Client: The target is the pyrrolo-quinoline quinone repeat domain-containing protein from Sorangium, possibly just one domain of it: MSEYRTTAAAPVLVAAFLGQIFGIDPVTGRVLWEHKQDGAGITSTALLITPAAIYAAALSSVTCLRYPTGELLWEVKTATHGRATLVLEGDRLFVAKQGEVECFSITGQHLWHNRFKGKGMGPVALGVPGNVAQADDKD

The starting antibody Fv is: VH: QVQLVQSGAEVKKPGASVKVSCKASGYDFEFSAMHWVRQAPGQGLEWMGWIFPALNLTNYAQKVQGRVTMTADTSTSTAYMDLRSLRSDDTAVYYCARQEPGKGMSVWGQGTTVTVSS VL: DIVMTQTPLSLSVTPGQPASISCKSSQSLENSLGINFFYWYLQKPGQPPQLLIYEGSKRFSGVPDRFSGSGSGTDFTLKISRVEAEDVGIYYCMQSREKPYTFGQGTKVEIK

Consultant: All the structures and outcomes we discuss are computed predictions, not verified by measurement.

Client: Numbering sequentially along each chain, the first trial changes heavy aspartate 28 to isoleucine. The aspartate forms a salt bridge with target Arg66. Is it worth it?

Consultant: Probably not; binding is predicted to fall sharply. The variant has no reliable placement on the target, so its contacts are unknown. Isoleucine is uncharged, and losing the pairing with the arginine is the likely cost.

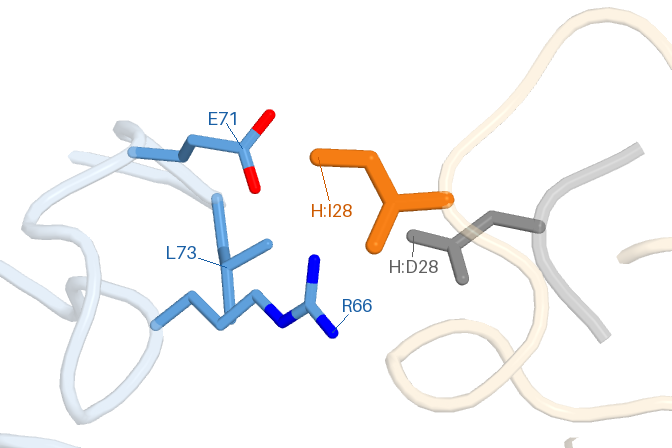
Heavy aspartate 28 to isoleucine, with the old side chain in gray, the new one in orange and target Arg66, Glu71 and Leu73 in blue. Here and below, any dashes link polar atoms that lie close in one sampled model; the text counts only contacts that most of the models share.

Client: Light Ser32 hydrogen bonds to the backbone of target His113. Would serine 32 to methionine help or hurt the interaction?

Consultant: Hurt, and badly, according to the prediction. No dependable bound structure emerges. Methionine lacks the hydroxyl and is much longer, so it may fit poorly this close to the target's backbone.

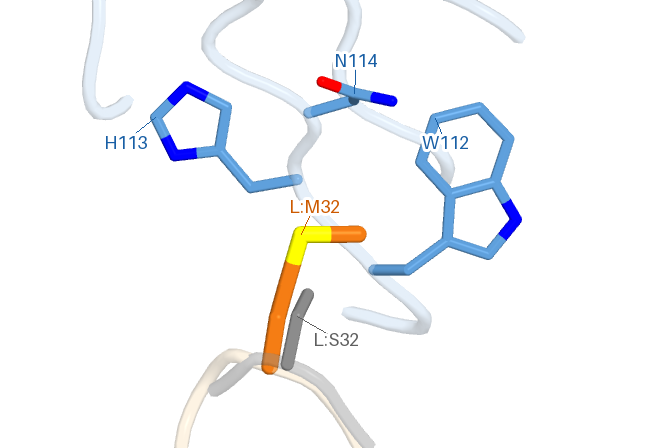
Light serine 32 to methionine, overlaid on the parent's pose, near target Trp112, His113 and Asn114.

Client: Light Lys99 makes a salt bridge with target Asp91. What does lysine 99 to threonine do to the strength of the complex?

Consultant: It is predicted to weaken it, and the binder's position becomes uncertain. Threonine is short and neutral, so it presumably cannot replace the lysine's attraction to the aspartate.

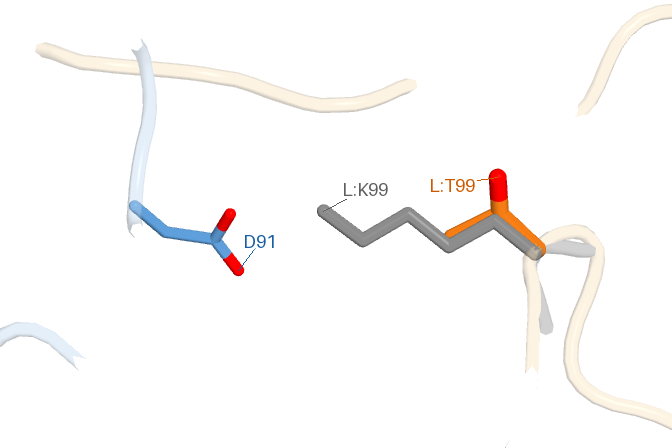
Light lysine 99 to threonine, overlaid on the parent's pose, with target Asp91.

Client: Heavy Phe52 rests against target Ile106 and Thr107. Would the antibody bind better or worse after phenylalanine 52 to arginine?

Consultant: Much worse, the prediction suggests, with no settled way of docking. The mutation probably trades useful nonpolar packing for a charge that is costly to bury beside an isoleucine.

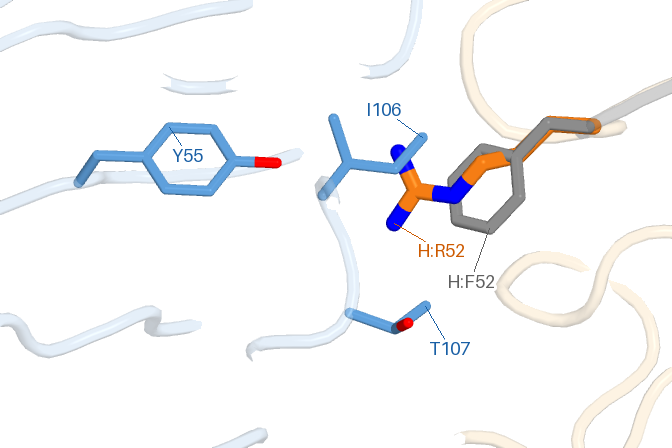
Heavy phenylalanine 52 to arginine, overlaid on the parent's pose, with target Tyr55, Ile106 and Thr107.

Client: Back at the salt bridge with target Arg66, I'm thinking about heavy aspartate 28 to threonine. Is that worthwhile?

Consultant: Probably not; a large loss of binding is expected, and the complex is too uncertain to describe. Threonine is polar and close to aspartate in size, which suggests that those properties are not enough without the negative charge.

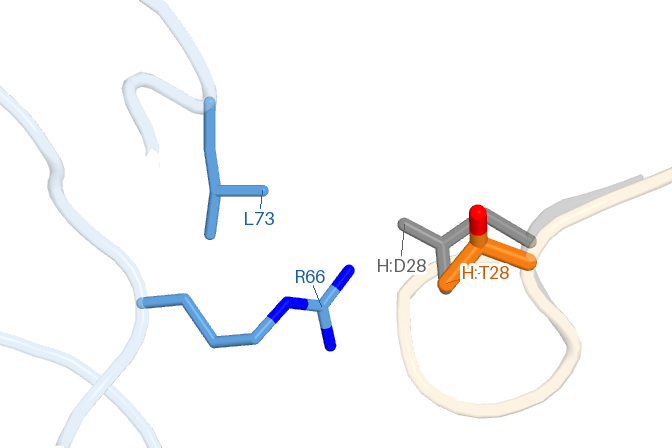
Heavy aspartate 28 to threonine, overlaid on the parent's pose, beside target Arg66 and Leu73.

Client: Would light serine 32 to aspartate help or hurt? That is again the serine bonded to the backbone of target His113.

Consultant: Help; binding is predicted to improve. Light Asp32 keeps the backbone hydrogen bond and also lies against target Trp112. Unlike methionine, a short polar side chain seems able to add contact while preserving the bond. This mutation is carried forward into the parent sequence.

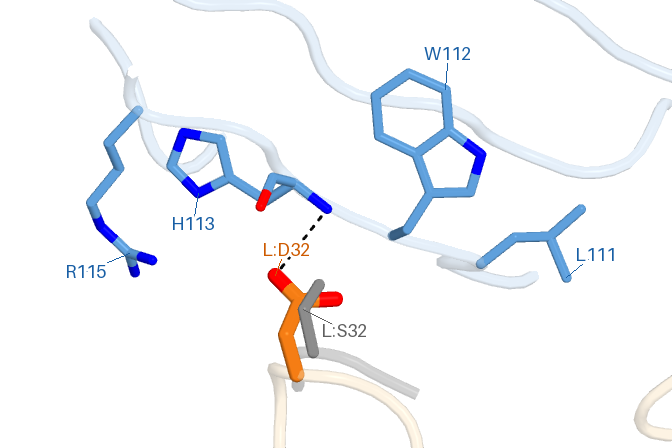
Light serine 32 to aspartate, with target Leu111, Trp112, His113 and Arg115.

Client: On that new parent sequence, what does heavy aspartate 28 to tyrosine do to the complex? The aspartate still pairs with target Arg66.

Consultant: It weakens it greatly in the prediction, leaving no trustworthy pose. An aromatic ring can stack against arginine, but here that appears to be no substitute for an opposite charge.

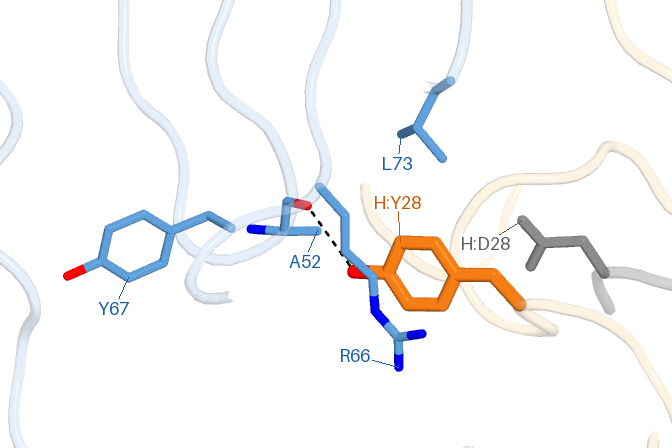
Heavy aspartate 28 to tyrosine, with target Ala52, Arg66, Tyr67 and Leu73.

Client: Heavy Ala54 only grazes target Ala52. Would binding be better or worse after alanine 54 to isoleucine?

Consultant: Far worse, as modelled, and no new contacts can be assigned with confidence. A light contact need not mean there is spare room. The branched side chain may crowd the target or distort its own loop.

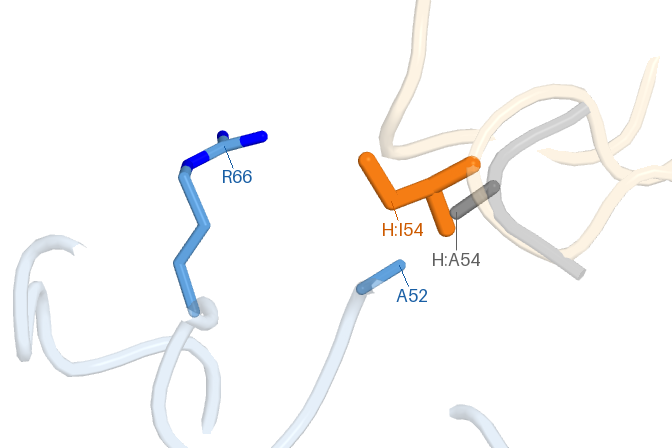
Heavy alanine 54 to isoleucine, overlaid on the parent's pose, near target Ala52 and Arg66.

Client: Heavy Phe31 nestles among target Ala52, Ala53, Arg66 and Leu73. Is phenylalanine 31 to tyrosine worth making?

Consultant: Probably not; predicted binding drops steeply, and the bound arrangement is unresolved. Tyrosine adds only a hydroxyl, so I infer that this largely nonpolar patch lacks either the space or a hydrogen bond partner for it.

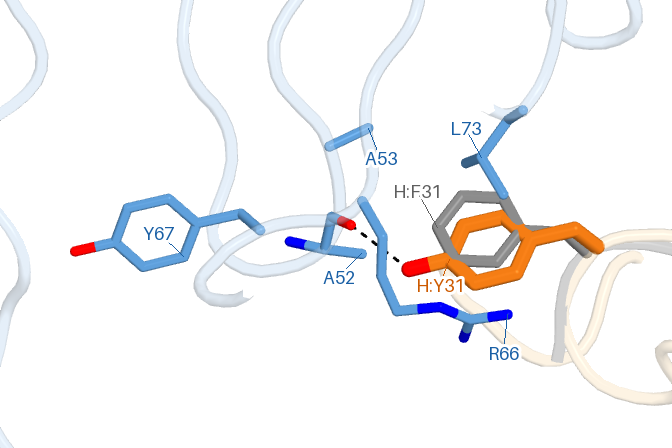
Heavy phenylalanine 31 to tyrosine, among target Ala52, Ala53, Arg66, Tyr67 and Leu73.

Client: Would heavy alanine 54 to leucine help or hurt, given how lightly the alanine brushes target Ala52?

Consultant: It is expected to hurt a great deal, with no convincing fit to the target. Leucine branches farther from the backbone than isoleucine and fares similarly, so bulk is a likelier problem than the particular shape.

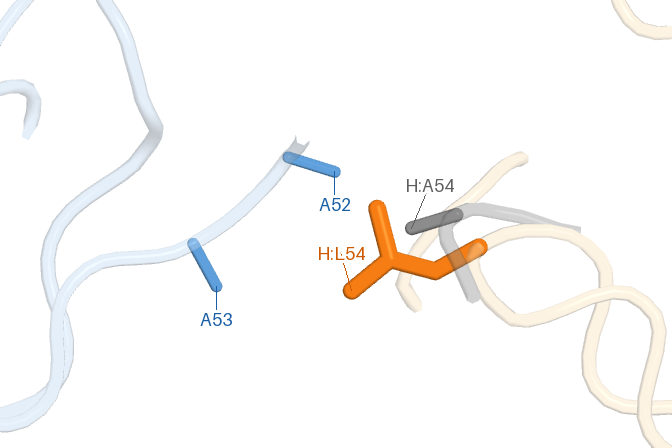
Heavy alanine 54 to leucine, beside target Ala52 and Ala53.

Client: What does heavy phenylalanine 52 to tyrosine do to binding strength? This is the ring lying on target Ile106 and Thr107.

Consultant: It lowers it severely in the prediction, and the pose is unreliable. Keeping the ring is apparently not enough. Tyrosine and arginine both bring polar groups and extra length to a spot that may tolerate neither.

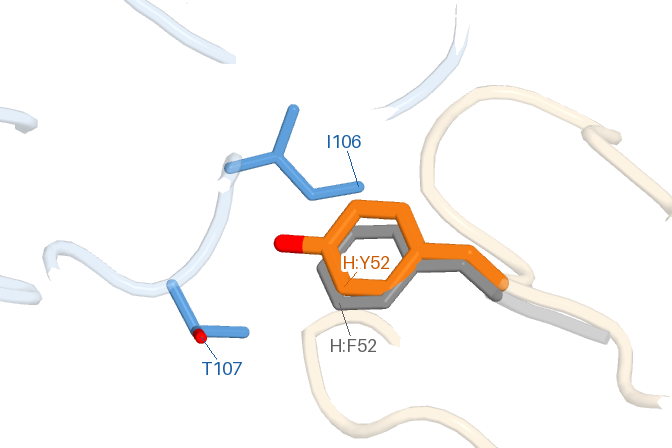
Heavy phenylalanine 52 to tyrosine, with target Ile106 and Thr107.

Client: Heavy Leu57 touches target Gly90 and Asp91. Would the antibody bind better or worse after leucine 57 to isoleucine?

Consultant: Neither; predicted binding is similar. Heavy Ile57 meets the same residues, so this target loop seems to accept either shape of medium-sized nonpolar side chain. The parent sequence keeps its leucine.

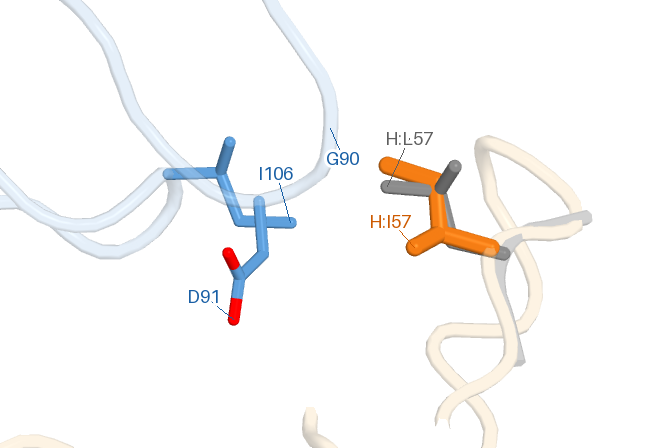
Heavy leucine 57 to isoleucine, with target Gly90, Asp91 and Ile106.

Client: I'm thinking about light lysine 99 to leucine, at the salt bridge with target Asp91. Worth it?

Consultant: Probably not; binding is predicted to fall. Light Leu99 makes no consistent contact with the target, and elsewhere heavy Leu55 loses touch with target Thr50. As with threonine, the missing positive charge is the simplest explanation.

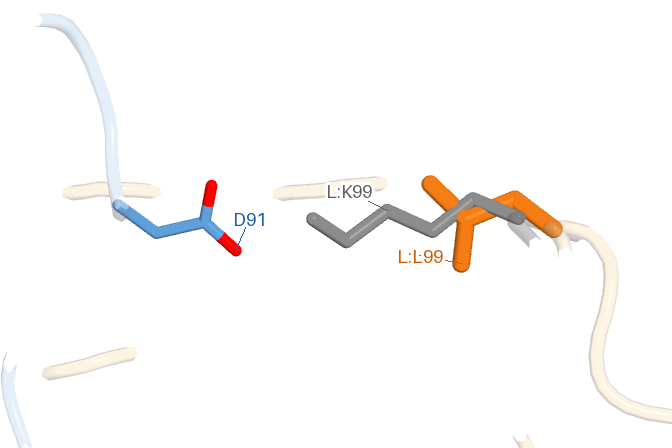
Light lysine 99 to leucine, with target Asp91.

Client: In the current parent sequence, light Leu33 leans on target His110. Would leucine 33 to serine help or hurt?

Consultant: Hurt, by a wide predicted margin, and it is unclear where the binder would sit. Serine is probably too small and polar to cover the histidine ring as leucine does.

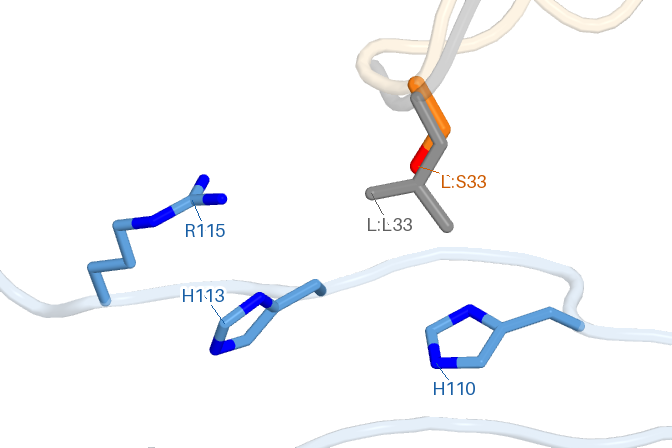
Light leucine 33 to serine, overlaid on the parent's pose, near target His110, His113 and Arg115.

Client: Heavy Trp50 presses against target Asp91. What does tryptophan 50 to histidine do to the strength of the complex?

Consultant: It is computed to weaken it a lot, with no well-defined binding mode. Histidine could in principle hydrogen bond to aspartate, but its smaller ring likely leaves empty some of the space that tryptophan fills.

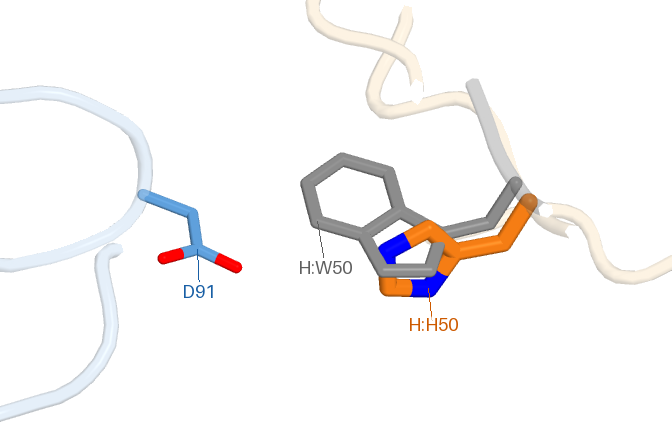
Heavy tryptophan 50 to histidine, beside target Asp91.

Client: Would binding be better or worse after heavy aspartate 28 to arginine, at the position paired with target Arg66?

Consultant: Much worse is the prediction, again without a credible pose. The salt bridge cannot form, and the two positive charges would likely repel. Isoleucine, threonine, tyrosine and arginine differ widely, but all lack the negative charge this position seems to need.

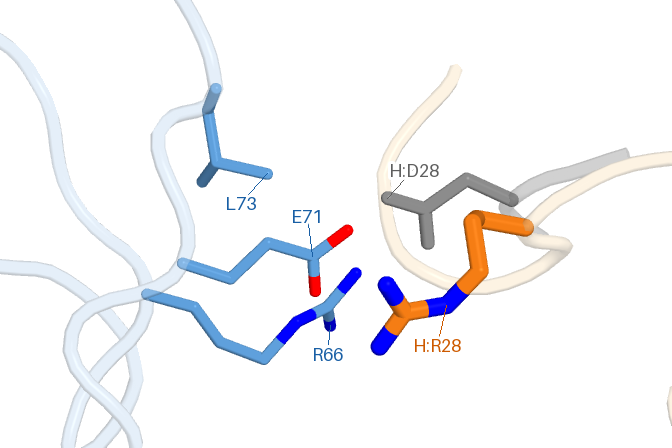
Heavy aspartate 28 to arginine, with target Arg66, Glu71 and Leu73.

Client: Heavy Leu55 sits against target Thr50 and Ile106. Is leucine 55 to phenylalanine worth it?

Consultant: Probably, yes. A large gain in binding is predicted. Heavy Phe55 keeps the contact with target Ile106 and exchanges Thr50 for the target's Ala52, Ala53 and Tyr55. Elsewhere, light Leu33 regains a contact with target His113 that it has in the starting design. The broad, flat ring probably covers the nonpolar surface around target Ile106 more fully than leucine can. This mutation is kept.

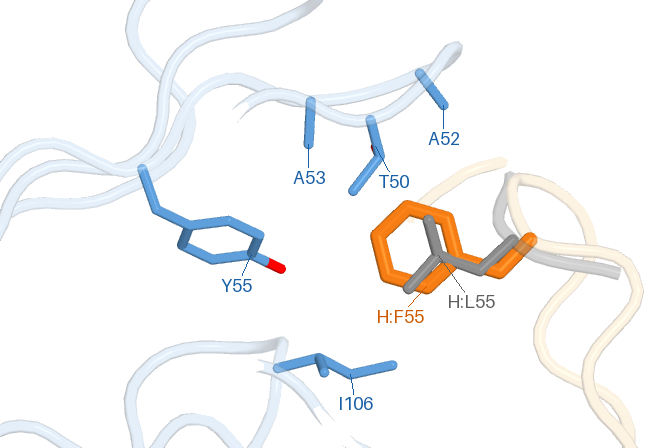
Heavy leucine 55 to phenylalanine, among target Thr50, Ala52, Ala53, Tyr55 and Ile106.

Client: Which design is best overall?

Consultant: The one combining light serine 32 to aspartate with heavy leucine 55 to phenylalanine. It is predicted to bind far better than the start, although confidence in its modelled interface is only moderate. Its sequence is: VH: QVQLVQSGAEVKKPGASVKVSCKASGYDFEFSAMHWVRQAPGQGLEWMGWIFPAFNLTNYAQKVQGRVTMTADTSTSTAYMDLRSLRSDDTAVYYCARQEPGKGMSVWGQGTTVTVSS VL: DIVMTQTPLSLSVTPGQPASISCKSSQSLENDLGINFFYWYLQKPGQPPQLLIYEGSKRFSGVPDRFSGSGSGTDFTLKISRVEAEDVGIYYCMQSREKPYTFGQGTKVEIK

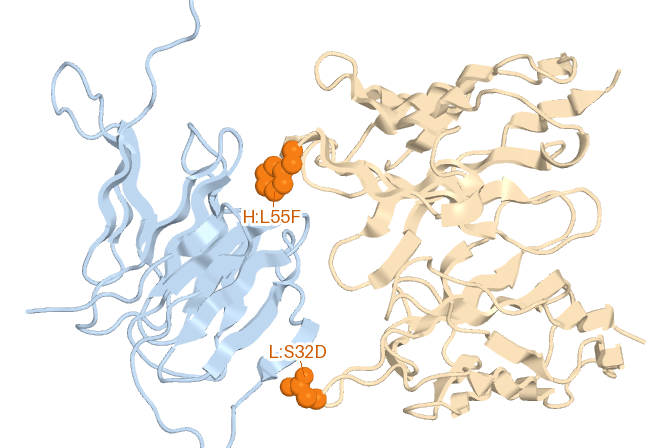
The whole final complex, with the target in pale blue, the binder in pale orange and the mutated side chains, light Asp32 and heavy Phe55, as orange spheres.

Client: So what does this target want from a binder?

Consultant: The predictions favor opposite charges facing target Arg66 and Asp91. Heavy Asp28 and Glu30 pair with the arginine, and light Lys99 pairs with the aspartate. They also favor large aromatic side chains on the heavy chain: Phe31 and Phe55 around target Ala52 and Ala53, Phe52 on target Ile106 and Thr107, and Trp50 against target Asp91. At heavy position 57, leucine and isoleucine serve about equally.

Along the target's stretch from Gln109 to His113, they favor a short hydrogen bonding residue at light position 32, with aspartate ahead of serine, and nonpolar leucine at light position 33. Light Asn31 and Phe37 also contact that stretch, and heavy Pro101 meets target Thr107, but like heavy Glu30 they are never varied, so their preferences remain open.

The predictions argue against removing the charge at heavy 28 or light 99, putting bulky residues at heavy 54 or methionine at light 32, and swapping heavy Trp50 or light Leu33 for smaller, more polar residues. They also favor keeping polar groups out of heavy positions 31 and 52, even one as small as a tyrosine's hydroxyl.